Reading swaps in an antibody Fv designed against a DUF7683 protein

Target, a DUF7683 domain-containing protein from Gammaproteobacteria, possibly just one domain of it: MIYTVEAFDNGTGFLVFEETLPEGYDETLKKVMGWTADQQGWEGYDLTRSQLEALENILGKSIYDPAYIFQISCSEQN

Starting Fv: VH: EVQLVESGGGLVQPGGSLRLSCAASGFTISNYIIHWVRQSPGKGLEWVARIDPGNGNTRYADSVKGRFTISADTSKNTAYLQMNSLRAEDTAIYYCSRGMSSNPRYFEYWGQGTLVTVSS VL: DIQMTQSPILLSASVGDRVTITCRASQDIRNKLAWYQQRTNGSPRLLIYSATRLESGVPSRFSGSRSGTDFTLTISSLQPEDEADYYCQQGMNLNATFGAGTKVEIK

Structure prediction before any mutation:
Amino acid sequence: MIYTVEAFDNGTGFLVFEETLPEGYDETLKKVMGWTADQQGWEGYDLTRSQLEALENILGKSIYDPAYIFQISCSEQN
Amino acid sequence: EVQLVESGGGLVQPGGSLRLSCAASGFTISNYIIHWVRQSPGKGLEWVARIDPGNGNTRYADSVKGRFTISADTSKNTAYLQMNSLRAEDTAIYYCSRGMSSNPRYFEYWGQGTLVTVSS
Amino acid sequence: DIQMTQSPILLSASVGDRVTITCRASQDIRNKLAWYQQRTNGSPRLLIYSATRLESGVPSRFSGSRSGTDFTLTISSLQPEDEADYYCQQGMNLNATFGAGTKVEIK
């Protein structure tokens, strides 16, 4: 499963940038997101500030900006 | 059974105000994104606003920013659209819709709609 | 905003016909597209999400496909209850936009 953090400008609603998470975080993301089932590769969720902080730790960088709304999307490998 | 029931539509003069309600049953609104979408002969379907009732985050279409306010009362399982400074181009059937649980960008359930007519 | 161009505006077909409706996005929206059905005096109903995925309870005669920025809704064998307006919707940006609709009539 490929996970992508998406930043949308709150004013325009346009995608500004995205960050793909490294592989191997499926179980960590289940805990961070509170998912009770495996993701299927079409899903997308709004991120809370605390969820984004956990994802920043995985990315190894700060991407938070109060001007943006953040989502995580799932896509299939291959 | 998931149901959304809109109410509060009616005839109002330009510059007037109206408050729409969206009563939800069969689910708890704090777990879902709730949208308002309107439909008119001139503009077709147009997304208006959304709220995450769990955290209060809101977004608005540019055409309604500053005039409309979406809100939710989770104790009543109801969402609202406060419409101020109404214009003739706001005339439409207003639907509330529940976003799909695993991807709220898609409008999974819709109410029957309530008609708002803005005319002098 | 991302513009969604539907064609045809009006389609007249017989029961049993294969019907196709096209929606073109003004820019790349990946697979972030949904199809809705609206019968006369009814509310919109989600048919297809993520371009190709069938919503629960929707008959299997409905299918969706994508080629670049062109999206197609297909009804493999038109039924009388399929007489309706059909709308596409992009979800690539947070501000959803809809096509102008395609009316499907039974002749």

The site spans strands bearing E6, F8, E18, G44 to D46, I69, Q71 and S73, and loops that include N10 to L15, W42, E43, T48 and E76. It mixes acidic side chains with aromatic ones. Binder residues below carry VH or VL and are numbered sequentially along each chain; residues without a chain label belong to the target.

Every structure and binding outcome here is computed, and none has been measured. Each mutant is made from the incumbent, the best design so far, and compared with it.

Q: What happens with R to N at position 30 of VL (CDR-L1), together with N to V at position 93 of VL (CDR-L3)?

A: The pair is predicted to diminish binding. VL R30 forms a salt bridge with E18, whereas the shorter, neutral asparagine holds no lasting contact. VL N93 rests against G13 and F14 and hydrogen-bonds to the L15 backbone; valine, with no polar side-chain group, keeps only F14. Either loss could be responsible, and the starting design remains the incumbent.

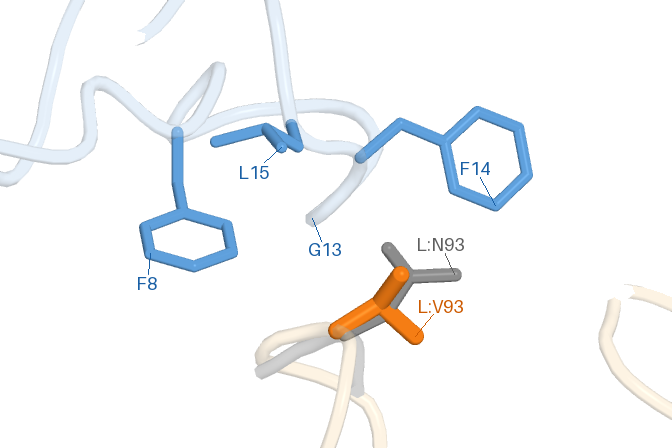
The N to V swap at VL position 93 beside target F8, G13, F14 and L15, with the old side chain gray, the new one orange and target residues blue. Dashes in these pictures mark polar contacts in a single prediction; the description keeps to bonds found in a majority of the models.

Q: How does N to Q at position 55 of VH, in CDR-H2, fare?

A: It is predicted to boost binding. VH N55 has no stable contact, but glutamine lies against T48, probably because its extra methylene lets the same amide chemistry reach farther. Elsewhere, VL R30 adds a salt bridge with E6. This mutant becomes the incumbent.

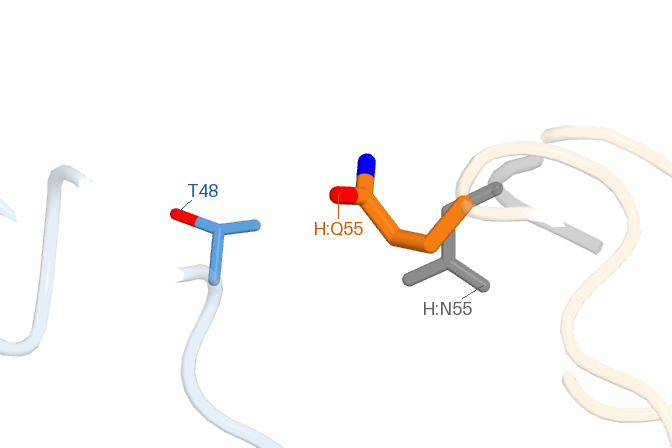
The N to Q swap at VH position 55, with target T48.

Q: What does S to W at position 102 of VH, in CDR-H3, do?

A: Predicted binding is greatly diminished. VH S102 nestles against W42, E43 and Y45 while its backbone hydrogen-bonds to that of G44. Tryptophan keeps all of this except W42, and its neighbors VH M100 and VH N103 also stop packing there. The large ring seems to disturb the loop's fit around W42, and a hydrogen bond gained between VL N93 and the L15 backbone does not compensate. The swap is dropped.

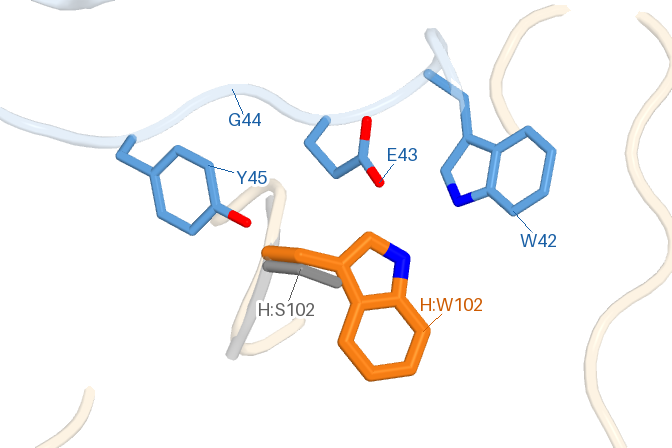
The S to W swap at VH position 102, with target W42, E43, G44 and Y45.

Q: And K to H at position 32 of VL, in CDR-L1?

A: Predicted binding is essentially unchanged. Neither residue holds a steady contact here, which may be why the swap matters little. VH R59 trades a hydrogen bond to N10 for packing against it, and VL R30 loses E6. The incumbent stays.

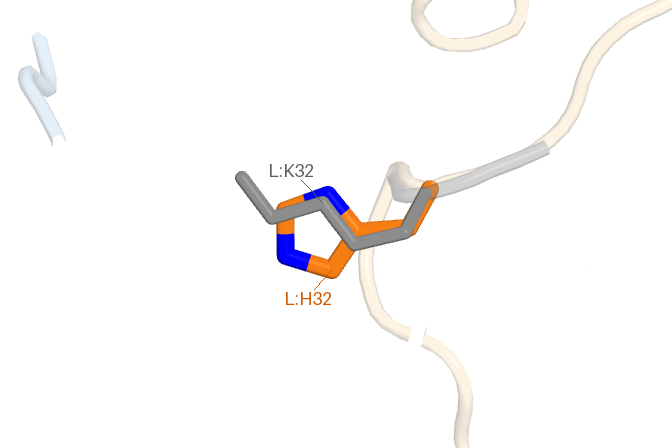
The K to H swap at VL position 32, with no target residue near enough to be drawn.

Q: What follows from S to I at position 50 of VL, in CDR-L2?

A: This swap is predicted to diminish binding sharply. VL S50 only grazes W42, and isoleucine packs against it. However, VH N103 loses its own packing on W42, VH R59 loses a hydrogen bond to N10, and VL R30 lets go of E6. A hydrophobic group usually suits a tryptophan, but this one may take up space that CDR-H3 needs. Serine is retained.

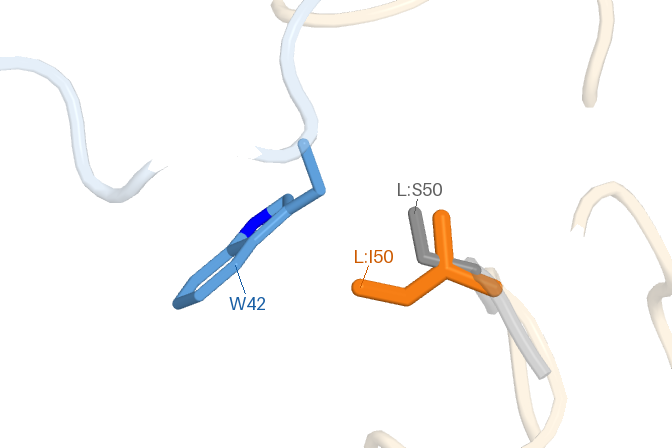
The S to I swap at VL position 50, with target W42.

Q: How about S to G at position 102 of VH, combined with R to K at position 30 of VL?

A: Together they are predicted to diminish binding. Glycine preserves the backbone hydrogen bond with G44 but gives up the packing on W42, E43 and Y45. VL K30 reaches only E18, where arginine's broader charged group spans E6 and E18. New contacts appear, from VH N103 to E43, VL K32 to E6 and VL R53 to the Q40 backbone, without making up the difference. This mutant cannot separate the swaps, and neither is kept.

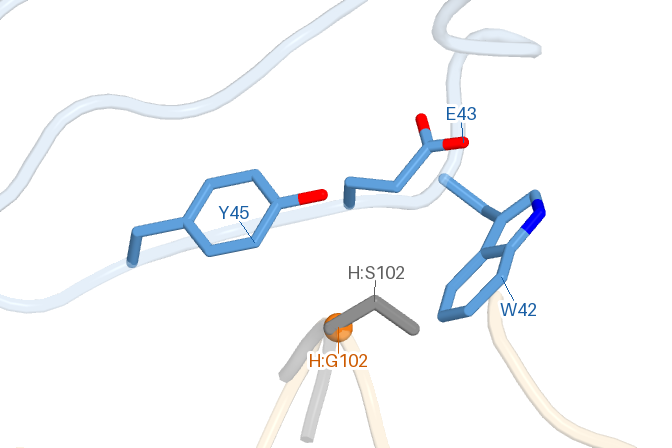
The S to G swap at VH position 102, with target W42, E43 and Y45.

Q: What is the effect of S to V at position 50 of VL?

A: Valine is predicted to diminish binding, though less severely than isoleucine. It too presses on W42, and again the hydrogen bond from VH R59 to N10 and the bridge from VL R30 to E6 disappear. This time VH N103 keeps its packing. The penalty grows from valine to isoleucine, suggesting limited room beside W42. The incumbent stands.

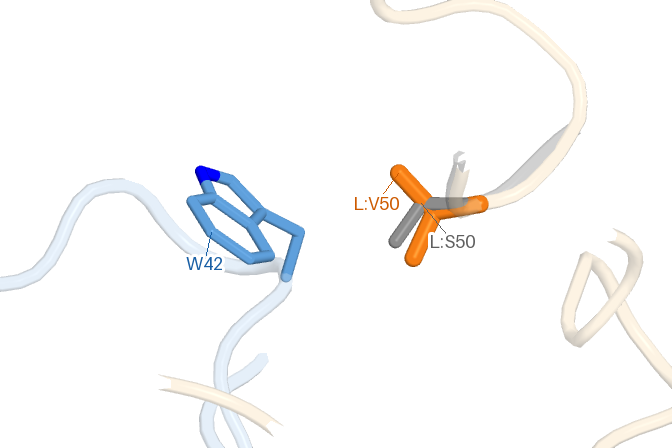
The S to V swap at VL position 50, with target W42.

Q: What comes of N to S at position 95 of VL, in CDR-L3?

A: The mutant is predicted to diminish binding. In the incumbent, VL N95 merely brushes T12, while serine hydrogen-bonds to its backbone. But VL L94 comes away from G13, VH R59 loses a hydrogen bond to N10, and VL R30 loses E6. The new bond may come at the cost of how the surrounding loop sits. Asparagine stays.

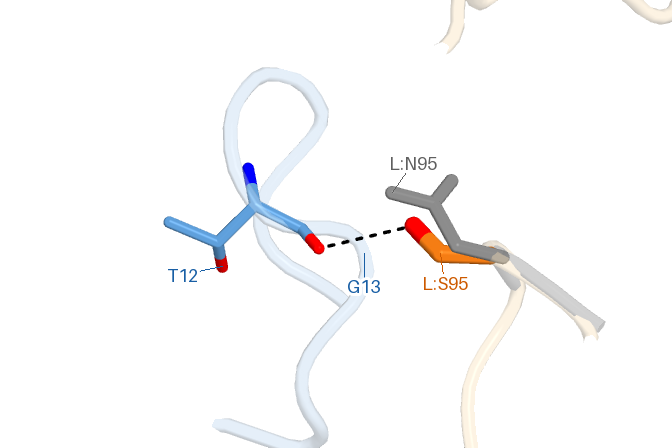
The N to S swap at VL position 95, with target T12 and G13.

Q: What if R to Y at position 59 of VH (CDR-H2) accompanies L to P at position 94 of VL (CDR-L3)?

A: Predicted binding is heavily diminished, and the complex cannot be modelled with confidence. In the incumbent, VH R59 hydrogen-bonds to N10 and lies against I69. VL L94 fits against F8, G13 and I69, with a backbone hydrogen bond to G13. Proline has no backbone NH to donate, and tyrosine lacks arginine's flexible set of donors. Either might undo this patch, but there are no reliable new contacts to read. Both swaps are discarded.

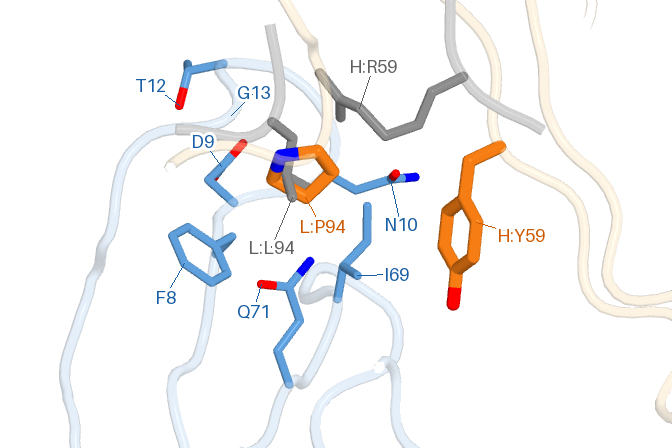
The L to P swap at VL position 94 and the R to Y swap at VH position 59, with target F8, D9, N10, T12, G13, I69 and Q71.

Q: What does the framework swap Y to W at position 49 of VL do?

A: It is predicted to diminish binding by a wide margin. Both rings lie against W42, but with tryptophan present, VH M100, VH S102 and VH N103 all lose their packing on that residue. VH R59 gains packing on N10. As with VL position 50, added bulk appears to push CDR-H3 off W42. Tyrosine is kept.

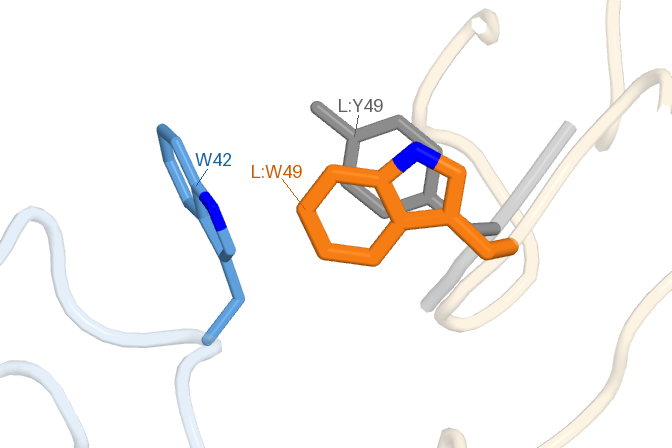
The Y to W swap at VL position 49, with target W42.

Q: How do F to L at position 107 of VH (CDR-H3) and N to D at position 93 of VL fare together?

A: They are predicted to boost binding. Neither residue at VH position 107 has a steady target contact, and VL D93 only skims F8 and G13 to L15, where asparagine packs on F14. The gains lie elsewhere: VH I33 meets D46, the VH T58 backbone hydrogen-bonds to N10, and VH R59 bonds to the T12 backbone. VH R59 loses a hydrogen bond to N10, and VL R30 loses E6. The Fv may settle slightly differently, but the contacts do not show which swap is responsible. Both enter the new incumbent.

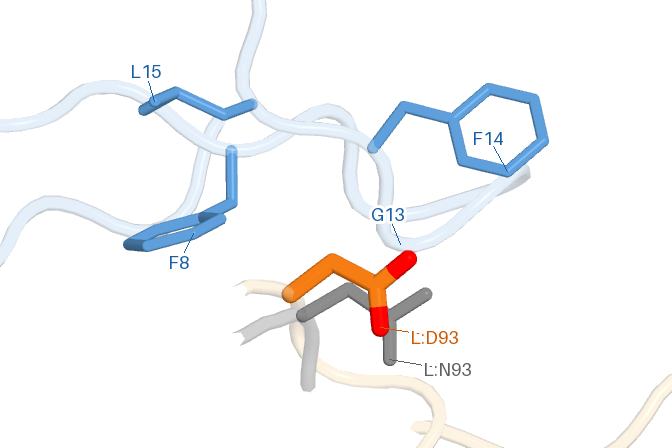
The N to D swap at VL position 93, with target F8, G13, F14 and L15.

Q: What about K to R at position 32 of VL?

A: The swap is predicted to boost binding. In the current incumbent, VL K32 forms a salt bridge with E6, and arginine keeps it. VL R30 regains E6, while VH R105 releases it. Arginine's flat guanidinium group can donate several hydrogen bonds to a carboxylate, which may help CDR-L1 engage this acidic patch. This mutant takes over as incumbent.

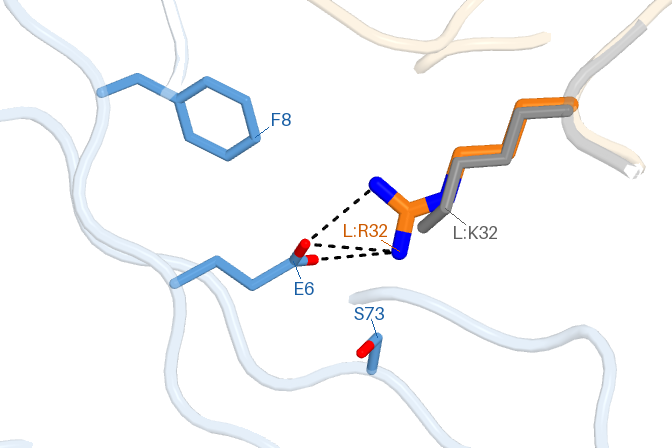
The K to R swap at VL position 32, with target E6, F8 and S73.

Q: What does S to G at position 102 of VH do on its own?

A: Predicted binding holds about level. The packing on W42, E43 and Y45 goes, as does a backbone hydrogen bond from VH N103 to G44, but glycine keeps its own bond with G44. The serine side chain thus seems dispensable, and tryptophan's problem was probably bulk. This also points to the lysine at VL position 30 as the liability in the earlier pair, although the incumbent has changed since. Serine remains.

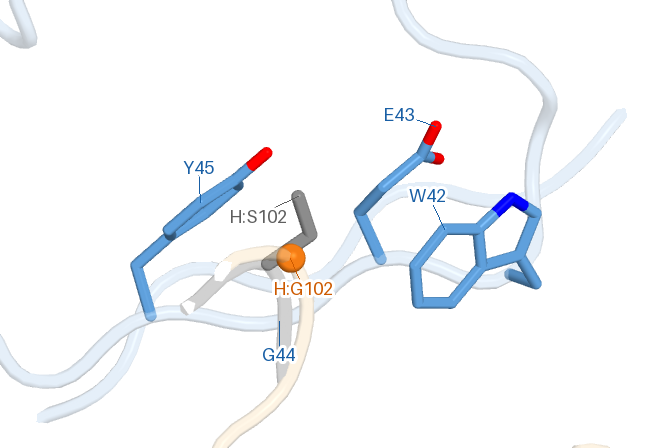
The S to G swap at VH position 102, with target W42, E43, G44 and Y45.

Q: How does R to F at position 30 of VL turn out?

A: Phenylalanine is predicted to diminish binding. The salt bridges with E6 and E18 vanish, and the ring finds no lasting partner, though VL D93 now rests on F14. An uncharged aromatic has little to offer these carboxylates, and with this swap made alone, the case for arginine is more direct. The incumbent is unchanged.

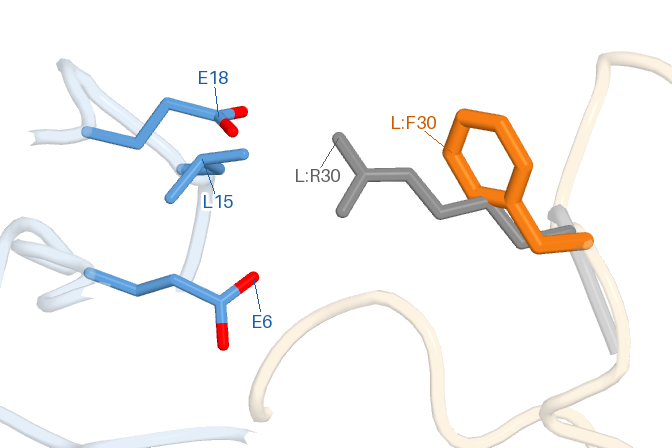
The R to F swap at VL position 30, with target E6, L15 and E18.

Q: What results from N to H at position 103 of VH (CDR-H3), with Y to L at position 49 of VL?

A: The combination is predicted to diminish binding steeply. Histidine keeps the packing on W42 and G44 and the backbone bond with G44, and adds E43, but lacks asparagine's hydrogen bond to the W42 backbone. Leucine still touches W42, without an aromatic face. VL R30 loses E6, VH R105 picks it up, and VH R59 packs on N10. These modest shifts do not readily explain so large a drop, and neither swap can be singled out. Both are left behind.

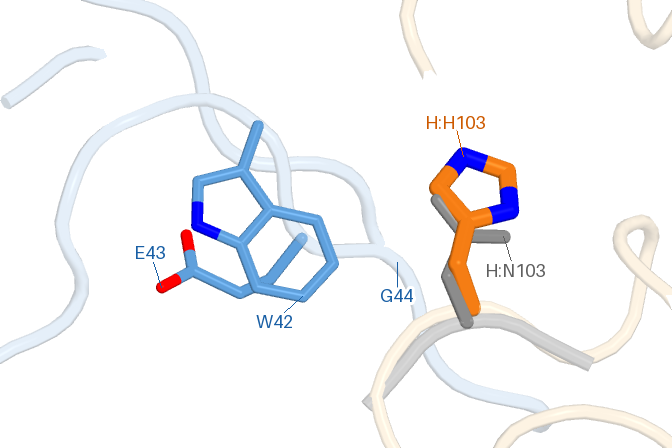
The N to H swap at VH position 103, with target W42, E43 and G44.

Q: What changes with Q to T at position 55 of VH?

A: Predicted binding is much the same. Threonine sits against T48 as glutamine does, and VH R59 gains a hydrogen bond to the G11 backbone. Since threonine is short, touching T48 seems to matter more than length or an amide group. Glutamine stays in the incumbent.

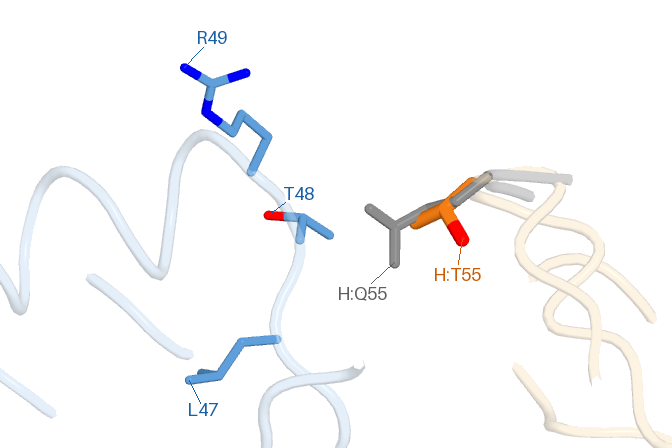
The Q to T swap at VH position 55, with target L47, T48 and R49.

Q: And N to S at position 103 of VH?

A: No real change in binding is predicted. Serine keeps the packing on W42 but gives up the hydrogen bond to its backbone and the contacts with G44, while VH R59 gains packing on N10. Those hydrogen bonds appear expendable, so the earlier drop more likely reflects histidine's size, the loss of VL Y49, or both. The incumbent is retained.

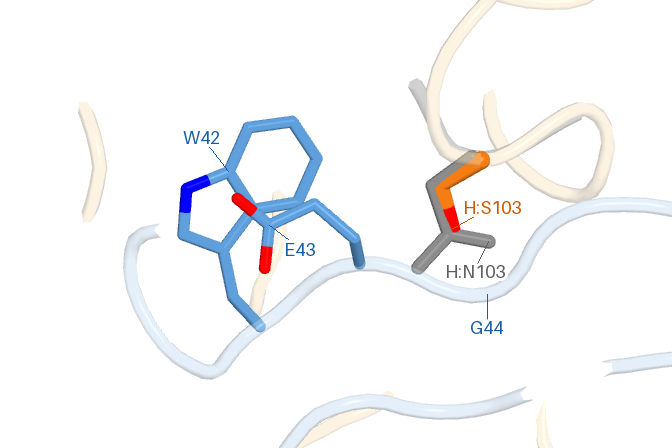
The N to S swap at VH position 103, with target W42, E43 and G44.

Q: What happens with R to T at position 50 of VH (CDR-H2), plus R to G at position 53 of VL (CDR-L2)?

A: The pair is predicted to diminish binding greatly. VH R50 forms a salt bridge with D46, and VL R53 both leans on W42 and pairs with E76; neither replacement holds a contact. The bonds from VH T58 to N10 and VH R59 to T12 also go, while VH R105 gains E6 and VL R32 hydrogen-bonds to S73. Removing positive charge opposite acidic residues is a plausible cause, though each arginine's share is unknown. The swaps are not adopted.

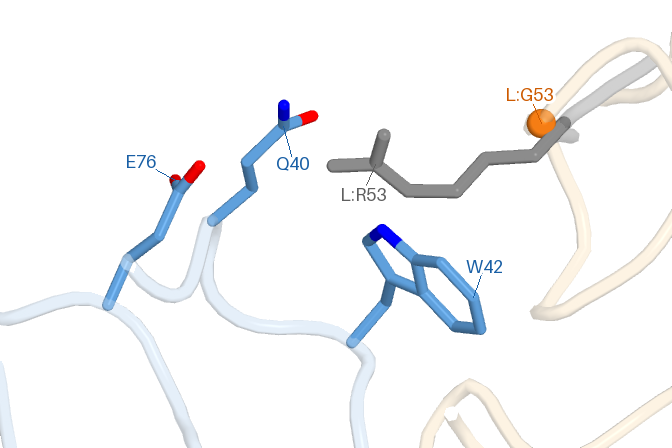
The R to G swap at VL position 53, with target Q40, W42 and E76.

The best design overall carries N to Q at position 55 and F to L at position 107 of VH, with K to R at position 32 and N to D at position 93 of VL. It is predicted to bind far better than the start, and its interface is modelled with confidence.

Final Fv: VH: EVQLVESGGGLVQPGGSLRLSCAASGFTISNYIIHWVRQSPGKGLEWVARIDPGQGNTRYADSVKGRFTISADTSKNTAYLQMNSLRAEDTAIYYCSRGMSSNPRYLEYWGQGTLVTVSS VL: DIQMTQSPILLSASVGDRVTITCRASQDIRNRLAWYQQRTNGSPRLLIYSATRLESGVPSRFSGSRSGTDFTLTISSLQPEDEADYYCQQGMDLNATFGAGTKVEIK

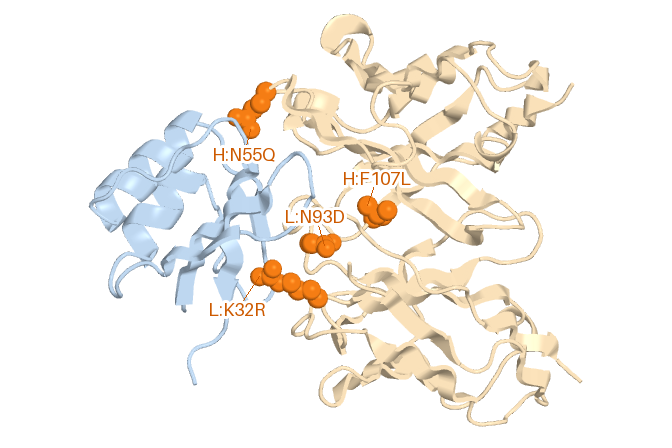
The whole final complex, with the target pale blue, the binder pale orange and side chains that differ from the start as orange spheres.

For this target, the predictions favor arginines facing the acidic residues: VL R30 at E6 and E18, and VL R32 at E6. VH R50 at D46 and VL R53 at E76 also look worth keeping, though they were only tested together.

Around W42, they favor a snug fit of VL Y49, VL R53 and VH M100, with small residues nearby: serine at VL position 50, serine or glycine at VH position 102, whose backbone pairs with G44, and asparagine or serine at VH position 103. At T48, glutamine or threonine suits VH position 55. The N10 to G13 loop and I69 are held by VH T58, VH R59, VL L94 and VL N95, with VH R59 and VL L94 supported only as a pair. VH L107 and VL D93 are likewise favored only jointly.

The predictions argue against adding bulk around W42, removing positive charge opposite the carboxylates, and trusting a new contact that costs its neighbors theirs.